The binder covers a mostly helical surface of the YtzH-like protein from Bacillaceae, along with the target's N-terminal tail and a short loop between helices. This surface combines a cluster of acidic side chains with polar and hydrophobic patches.

Target sequence: MPLDYSHQMGVLKDILSDHQLDCCGTASECAQVGRLIESMLANSTTNERLKDTLHHIYAYTQTAKDCPDLNQHIHTNQQNLSQWVNDLSTLS

Starting design, a 67-residue minibinder: SPYYHDLTEEQKKELFKKLKSGKIKTLDDFKKFFEENGIGFREKQIERIFRVAKEHDLSFEELELLL

Here is the predicted structure of the unmutated complex.
């Protein structure tokens, strides 16, 4: 079974949900989110409203990769993470 | 540092070959790979990657998305 767009979206949402719920994560998880988003943005089926959400998440993860206090960065963004997971579920 | 957070290209290729050959079959085998290579992924992250790798016959490119 290939890892298609739908399953990649599932992995993305799982990581973001875990960060939101746990209020902790790693730079490698943020890099993984970034790669998943790059793959989804390259996919022709991704609609424009979903692209806006993906770009916001991408920016968040790029800041997080170099952040000296990643867990504080996650904490600051917990409401954003919750909204992004909801938007990904609604817009996809 | 990249070593603690990112796998090198060689490490990614090694992991892929071990998954395809069956040298890594269990979650414990998978965790041991990360430990032996000094890769600082947290346990929940390793478990998620393994779960996806078990559910899908990943290409190398697909595995890279998860690492």
């Amino acid at each position: 079974m290939p890892l298609d767009y739908s399953h990649q979206m599932g992995v993305l949402k799982d990581i973001l949900s875990d960060h939101q719920l746990d209020c902790c994560g790693t730079a490698s998880e943020c890099a993984q989110v970034g790669r998943l988003i790059e793959s989804m943005l390259a996919n022709s089926t991704t609609n424009e409203r979903l692209k806006d959400t993906l770009h916001h998440i991408y920016a968040y993860t790029q800041t997080a990769k170099d952040c000296p206090d990643l867990n504080q960065h996650i904490h600051t963004n917990q409401q954003n993470l919750s909204q992004w997971v909801n938007d990904l579920s609604t817009l996809s | 540092s990249p070593y603690y957070h990112d796998l090198t290209e060689e490490q990614k290729k090694e992991l892929f070959k071990k998954l395809k050959s069956g040298k890594i079959k269990t979650l414990d085998d998978f965790k041991k790979f990360f430990e032996e290579n000094g890769i600082g992924f947290r346990e929940k992250q390793i478990e998620r990657i393994f779960r996806v790798a078990k559910e899908h016959d990943l290409s190398f490119e697909e595995l890279e998305l998860l690492l």

All structures and binding effects here, however plausible, are computed and have not been measured. Each variant is made from the baseline, meaning the best design so far, and mutations are always in the binder.

## Variant 1: His5Tyr, Phe41Tyr, Gln45Glu

In the binder's loops, His5 has no lasting contact and Phe41 rests on target Ser28. Gln45, in helix 3, hydrogen-bonds to target Thr26 and Ser28. Predicted affinity is lower. Tyr5 reaches Ser28, but Tyr41 leaves it, and Glu45 keeps only the hydrogen bond to Thr26. The new carboxylate sits beside target Glu29, so repulsion probably contributes.

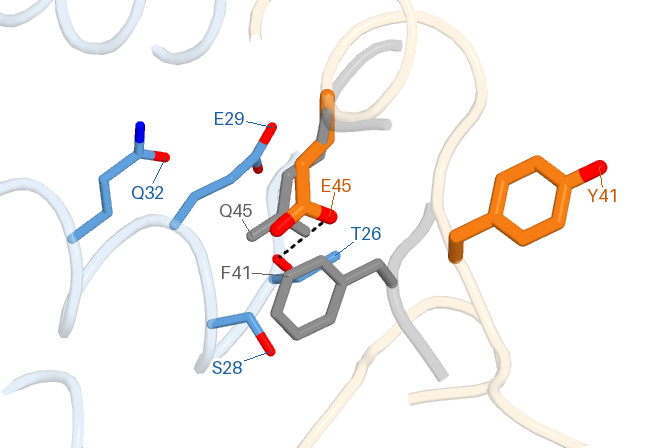
Gln45Glu and Phe41Tyr near target Thr26, Ser28 and Glu29, with old side chains gray, new ones orange and target residues blue. In every panel, a dashed line is a polar contact in that particular model; the text counts only contacts that most of the models share.

## Variant 2: His5Glu, His56Val, Leu65Ile

His5 is free of steady contacts, while loop residue His56 hydrogen-bonds to the backbone of target Met1 and Pro2. Leu65, in helix 4, lies against target Arg35 and Ser39. The combination is computed to be favorable and becomes the baseline.

Val56 gives up those hydrogen bonds but still covers target Pro2, Leu3 and His7. Ile65 reaches target Leu36 and bonds to Arg35 through its backbone, and binder Glu55 gains a hydrogen bond to His7. Glu5 only grazes the target. A better hydrophobic fit may explain the gain, though no mutation is tested alone.

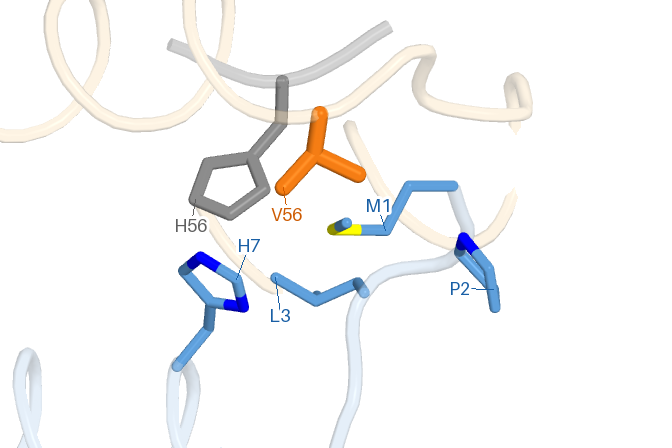
His56Val beside target Met1, Pro2, Leu3 and His7.

## Variant 3: Arg48Lys, Arg51Glu, Leu58Met

On helix 3, Arg48 forms a salt bridge with target Asp18 and leans on Ile15, while Arg51 pairs with target Asp14. Loop residue Leu58 touches target Leu3. This variant is predicted to bind much more weakly. Lys48 keeps its salt bridge but shifts from Ile15 to Asp14, Met58 stays on Leu3, and Glu51 disengages. Reversing a charge that faces an acidic patch is a likely cost.

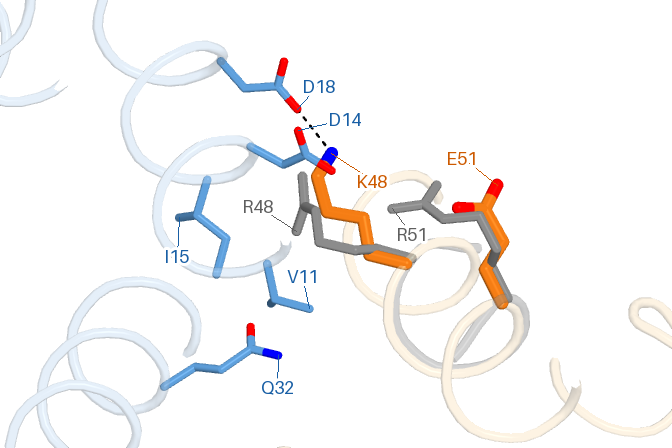
Arg48Lys and Arg51Glu with target Asp14, Ile15 and Asp18.

## Variant 4: Glu5Thr, Lys44Asn

Glu5 brushes target Ala27 and Ser28, and Lys44, in helix 3, pairs with target Asp22. The mutations are computed to be unfavorable. Thr5 has no steady partner, and the short, neutral Asn44 only skims target Asp18 and Glu29. Binder Arg42 also loses its salt bridge to Asp22, so weaker charge pairing seems the likely cause.

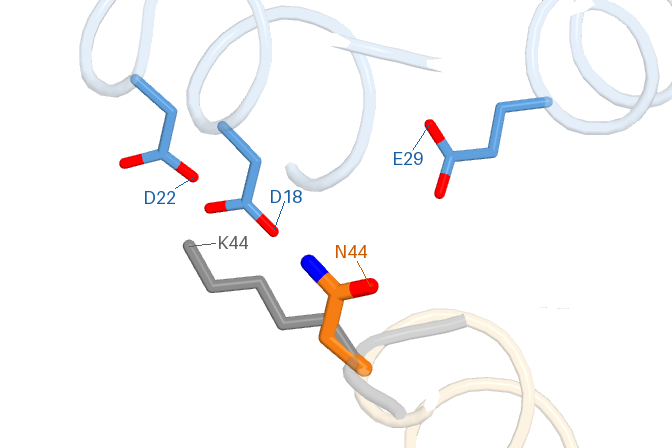
Lys44Asn near target Asp18, Asp22 and Glu29.

## Variant 5: Phe41Leu, Glu64Asn

Phe41 sits against target Ser28, and the backbone of Glu64, in helix 4, hydrogen-bonds to target Arg35. Predicted affinity comes out lower. Asn64 preserves that bond, while Leu41 scarcely reaches Ser28. The loss may reflect the missing aromatic ring, or the removal of a negative charge in the neighborhood of Arg35.

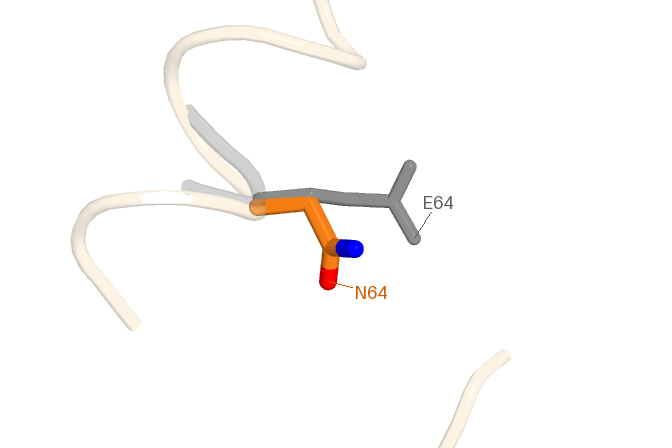
Glu64Asn, with no target residue close enough to draw.

## Variant 6: Phe41Ile, Arg42His

Next to Phe41 and its contact with target Ser28, loop residue Arg42 lies on target Thr26 and forms salt bridges with Asp22 and Glu29. Predicted affinity is far lower. Ile41 makes only a glancing contact, and His42 keeps Thr26 but loses the salt bridges. Histidine, being shorter and mostly uncharged, probably cannot serve these acids as arginine does.

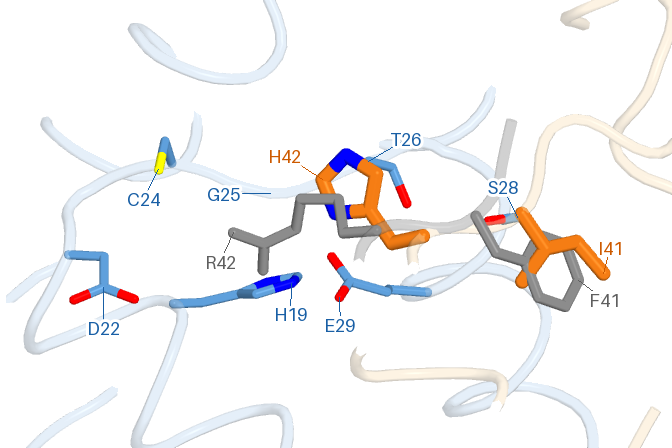
Arg42His and Phe41Ile with target Asp22, Thr26, Ser28 and Glu29.

## Variant 7: Arg42Val, Glu55Ala

Arg42 bridges target Asp22 and Glu29, and Glu55, in helix 3, hydrogen-bonds to target His7. The pair is computed to be strongly unfavorable. Val42 touches target Thr26 and Glu29 but offers no charge, and Ala55 cannot make the side-chain bond. Binder Glu64 and Ile65 also lose their backbone bonds to target Arg35. As in variant 6, the missing arginine is a likely factor.

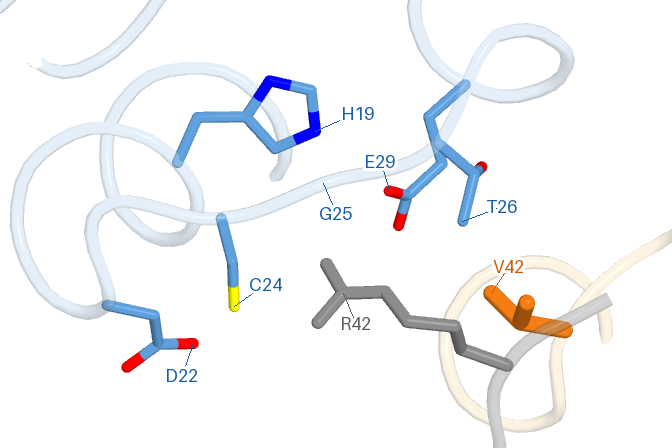
Arg42Val beside target Asp22, Thr26 and Glu29.

## Variant 8: Glu5Met, Val56Asn, Glu62Met

Glu5 skims target Ser28, and Val56 covers target Pro2, Leu3 and His7. Glu62, in helix 4, hydrogen-bonds to the Leu3 backbone. The variant is predicted to bind far more weakly. Met5 stays peripheral, Asn56 engages only His7, and Met62 touches Leu3 without the hydrogen bond. Binder Asp57 and Leu58 also lose their holds on target Met1 and Leu3, which suggests a looser grip on the tail.

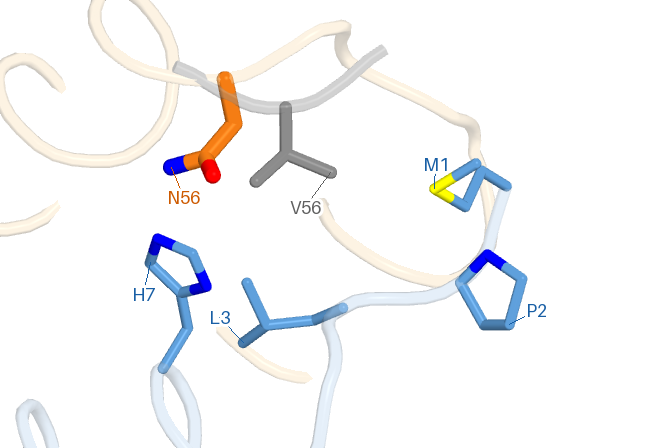
Val56Asn with target Met1, Pro2, Leu3 and His7.

## Variant 9: Glu5Arg, Gln45Met, Arg48Lys

Glu5 lies at the rim, Gln45 hydrogen-bonds to target Ser28, and Arg48 contacts target Ile15 and Asp18. A much lower affinity is predicted. Arg5 finds no partner. Met45 trades its hydrogen bond for packing against target Ile15, Glu29 and Gln32, while Lys48 again keeps Asp18 but leaves Ile15. The added packing apparently fails to make up for the lost glutamine and arginine contacts.

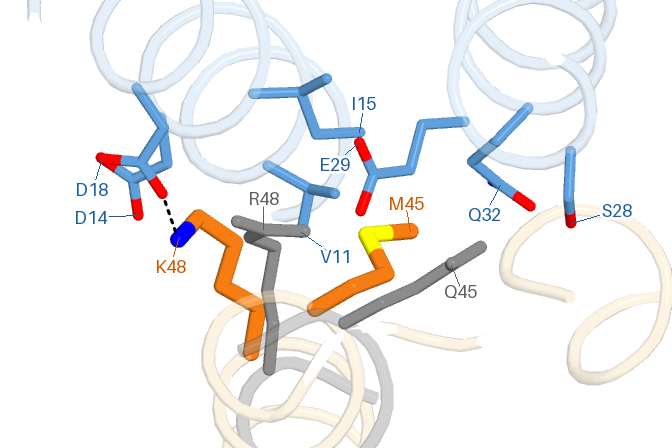
Arg48Lys and Gln45Met near target Ile15, Asp18, Ser28 and Gln32.

## Variant 10: Arg48Tyr, Glu62Ile

Arg48 pairs with target Asp18, and Glu62 bonds to the backbone of target Leu3. Replacing both is computed to be highly unfavorable. The binder cannot be placed reliably on the target, so its new contacts are unknown. Tyrosine lacks the positive charge and isoleucine the hydrogen-bonding group, so separate anchors may fail together.

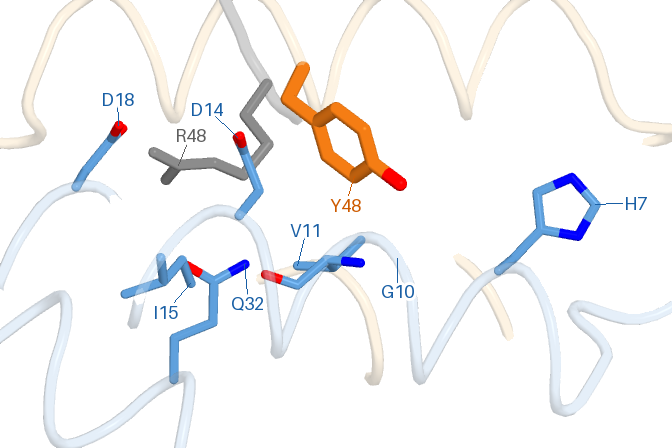
Arg48Tyr with target Val11, Asp14, Ile15 and Asp18.

## Variant 11: Glu5Ala, Val52Ser, Leu58Gly

Glu5 grazes target Ser28, Val52 of helix 3 lightly touches target Leu3 and Val11, and Leu58 rests on Leu3. Predicted affinity is much lower. Ser52 gains a hydrogen bond to target His7, but Ala5 and Gly58 make no lasting contact. The likely cost is lost hydrophobic bulk around Leu3, and glycine may also loosen the binder's loop.

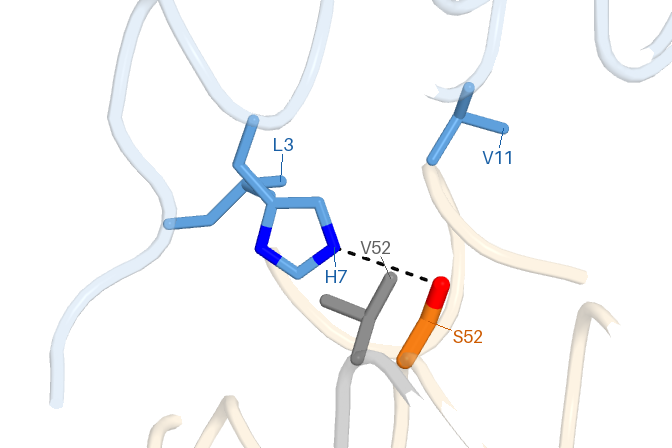
Val52Ser near target Leu3, His7 and Val11.

## Variant 12: Phe41Tyr, Ile65Leu

Phe41 contacts target Ser28, and Ile65 lies against target Arg35 and Leu36. This design is predicted to bind more weakly. Leu65 retains these contacts and adds target Gln8, but Tyr41 disengages, as in variant 1, and binder Glu55 loses its bond to target His7. Tyrosine may fit position 41 poorly, though an effect of restoring leucine cannot be excluded.

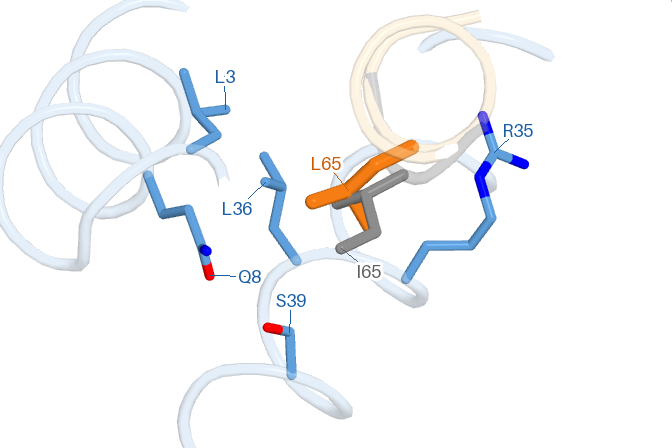
Ile65Leu beside target Gln8, Arg35 and Leu36.

## Variant 13: Glu62Trp, Ile65Val

In helix 4, Glu62 bonds to the backbone of target Leu3, and Ile65 engages target Arg35 and Leu36. The change is computed to be unfavorable. Trp62 spreads over target Leu3, Asp4, His7 and Gln8 without that bond, while the smaller Val65 keeps only Leu36. Binder Val56 slips off target Pro2 and Leu3, perhaps because the bulky ring disturbs the tail.

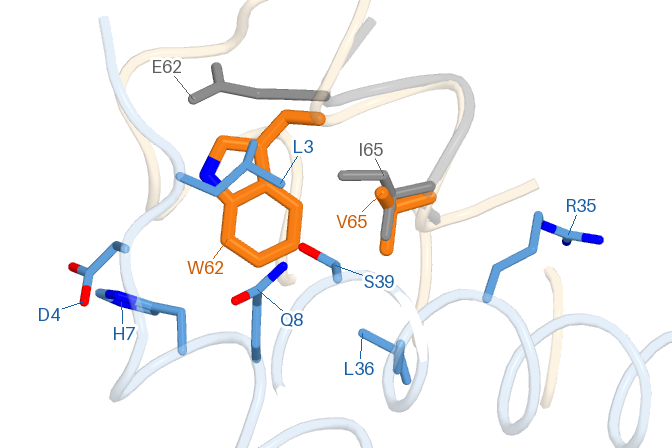
Ile65Val and Glu62Trp with target Leu3, His7, Arg35 and Leu36.

## Variant 14: Arg48Phe, Leu67Glu

Arg48 engages target Ile15 and Asp18, and the C-terminal Leu67 bonds through its backbone to target Arg35. Far lower affinity is predicted, and no dependable binding arrangement emerges. An aromatic residue at position 48 accompanies the same result in variant 10, which points to the lost salt bridge, although Glu67 may share the blame.

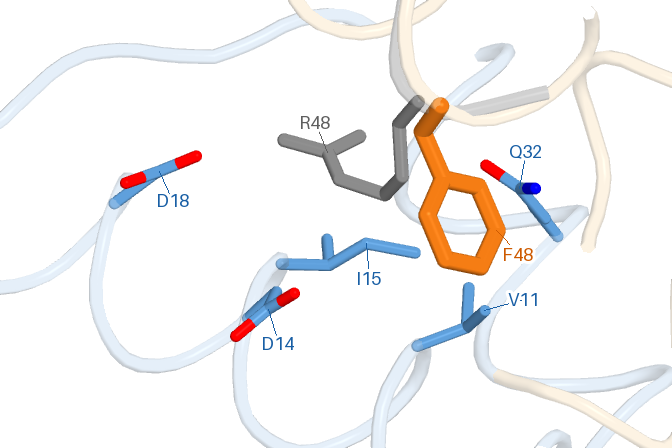
Arg48Phe laid onto the baseline's pose, near target Asp14, Ile15 and Asp18.

## Variant 15: Arg42Asp, Lys44Asn

Arg42 and Lys44 both pair with target Asp22, and Arg42 also reaches target Glu29. The variant is predicted to bind much more weakly. Its position is too uncertain to assign contacts. Removing both positive charges and presenting an acid to this patch probably turns attraction into repulsion.

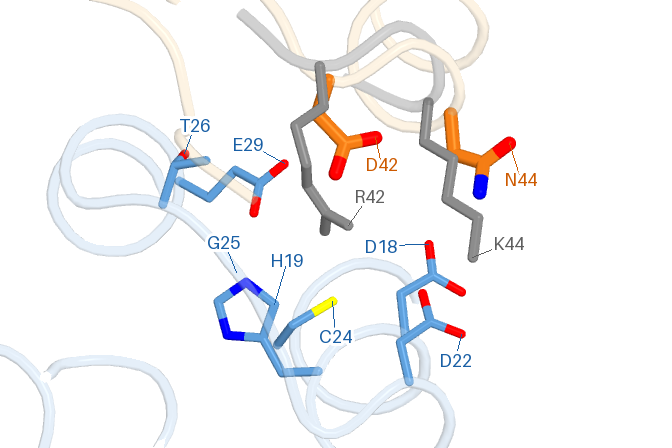
Arg42Asp and Lys44Asn laid onto the baseline's pose, near target Asp18, Asp22 and Glu29.

## Variant 16: Phe41Trp, Glu62Asp

Phe41 rests on target Ser28, while Glu62 hydrogen-bonds to the backbone of target Leu3. Predicted affinity is higher, and both mutations enter the baseline.

Trp41 hydrogen-bonds to Ser28 and lies against target Gln32, and Asp62 keeps the Leu3 bond with a shorter side chain. Binder Gln45 and Glu55 lose their bonds to target Ser28 and His7. The indole may help by combining a broad ring with a hydrogen-bond donor, and aspartate may cost less flexibility to hold in place, but their effects cannot be separated.

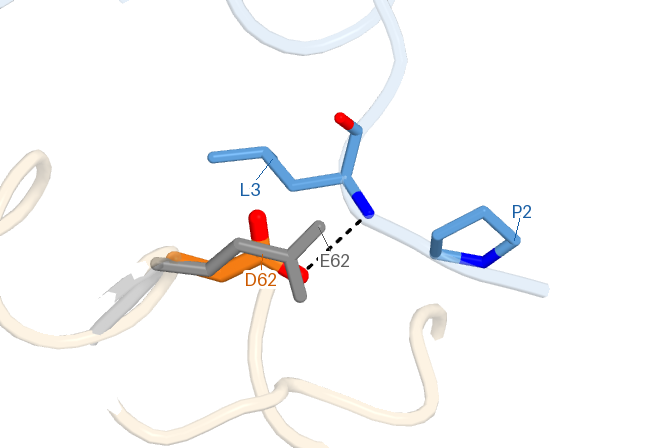
Glu62Asp beside target Pro2 and Leu3.

## Variant 17: Glu5Gln, Asp6Leu, Ile65Ala

In this baseline, loop residue Asp6 and the backbone of Glu5 hydrogen-bond to target Ser28, and Ile65 contacts target Arg35 and Leu36. Together the mutations are computed to be strongly unfavorable. Each new residue makes only faint contact, and binder Arg42 loses its salt bridge to target Asp22. Leucine cannot replace the polar bond of Asp6, and alanine is probably too small to cover Leu36.

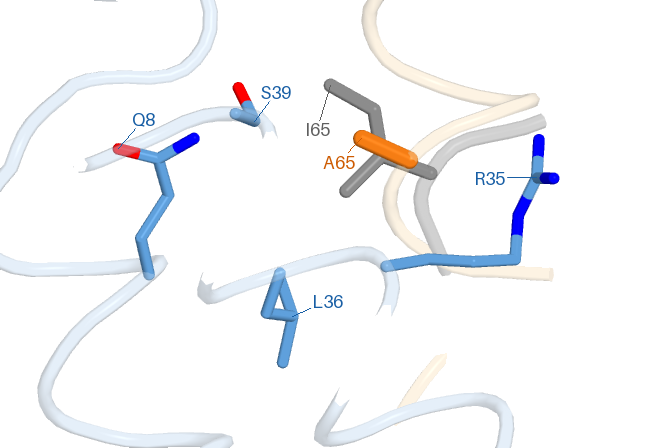
Ile65Ala near target Arg35, Leu36 and Ser39.

## Variant 18: Lys23Glu, Leu67Phe

Loop residue Lys23 has no steady contact with the target, and Leu67 bonds through its backbone to target Arg35. The variant is predicted to bind more tightly and becomes the baseline.

Glu23 remains unengaged, and Phe67 makes the same backbone bond. Binder Gln45 and Glu55 regain their bonds to target Ser28 and His7, while binder Arg42 loses its salt bridge to target Asp22. These contacts do not clearly explain the gain.

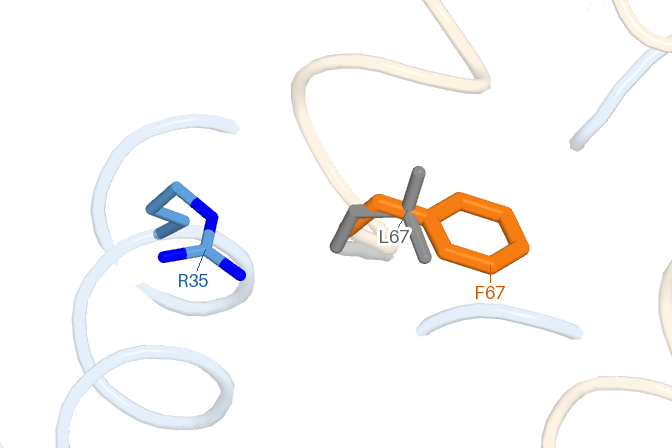
Leu67Phe beside target Arg35.

## The resulting design

Variant 18 is the best overall, with a predicted affinity far higher than that of the start and a confidently modelled interface. It carries His5Glu, Lys23Glu, Phe41Trp, His56Val, Glu62Asp, Leu65Ile and Leu67Phe.

Final sequence: SPYYEDLTEEQKKELFKKLKSGEIKTLDDFKKFFEENGIGWREKQIERIFRVAKEVDLSFEDLEILF

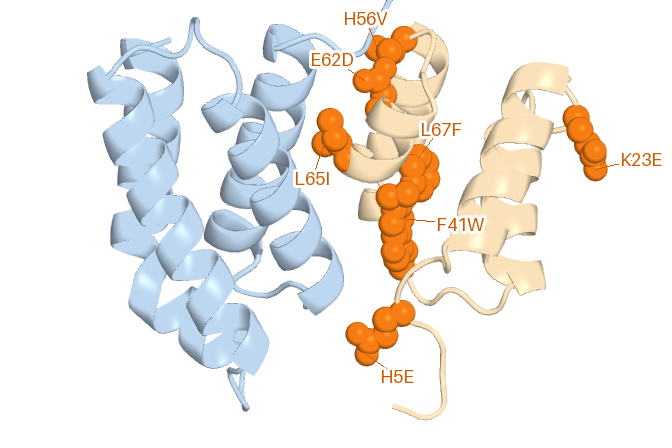
The final complex, with the target pale blue, the binder pale orange and side chains that differ from the start as orange spheres.

## What this target wants from a binder

Every variant combines mutations, so preferences at single positions are inferred. Most consistently, the predictions favor positive charge facing the target's acids: binder Arg42 at target Glu29, binder Lys44 at target Asp22, and binder Arg48 at target Asp18 and Ile15. Variants that neutralize or reverse these charges, or reverse that of binder Arg51, all have lower predicted affinity, as do those with lysine at position 48.

Around target Ser28 and Gln32, the predictions favor hydrogen-bonding side chains, supplied by binder Asp6, Trp41 and Gln45. At the target's tail, they favor hydrophobic residues at binder positions 52, 56 and 58, with a carboxylate at 62 to bond to the backbone of target Leu3. Isoleucine at binder position 65 suits target Leu36, while the neighboring binder backbone holds target Arg35.

The predictions argue against acids facing the acidic patch, aromatic rings at binder position 48, tyrosine or aliphatic residues at 41, nonpolar replacements at 62, and smaller side chains at 58 or 65.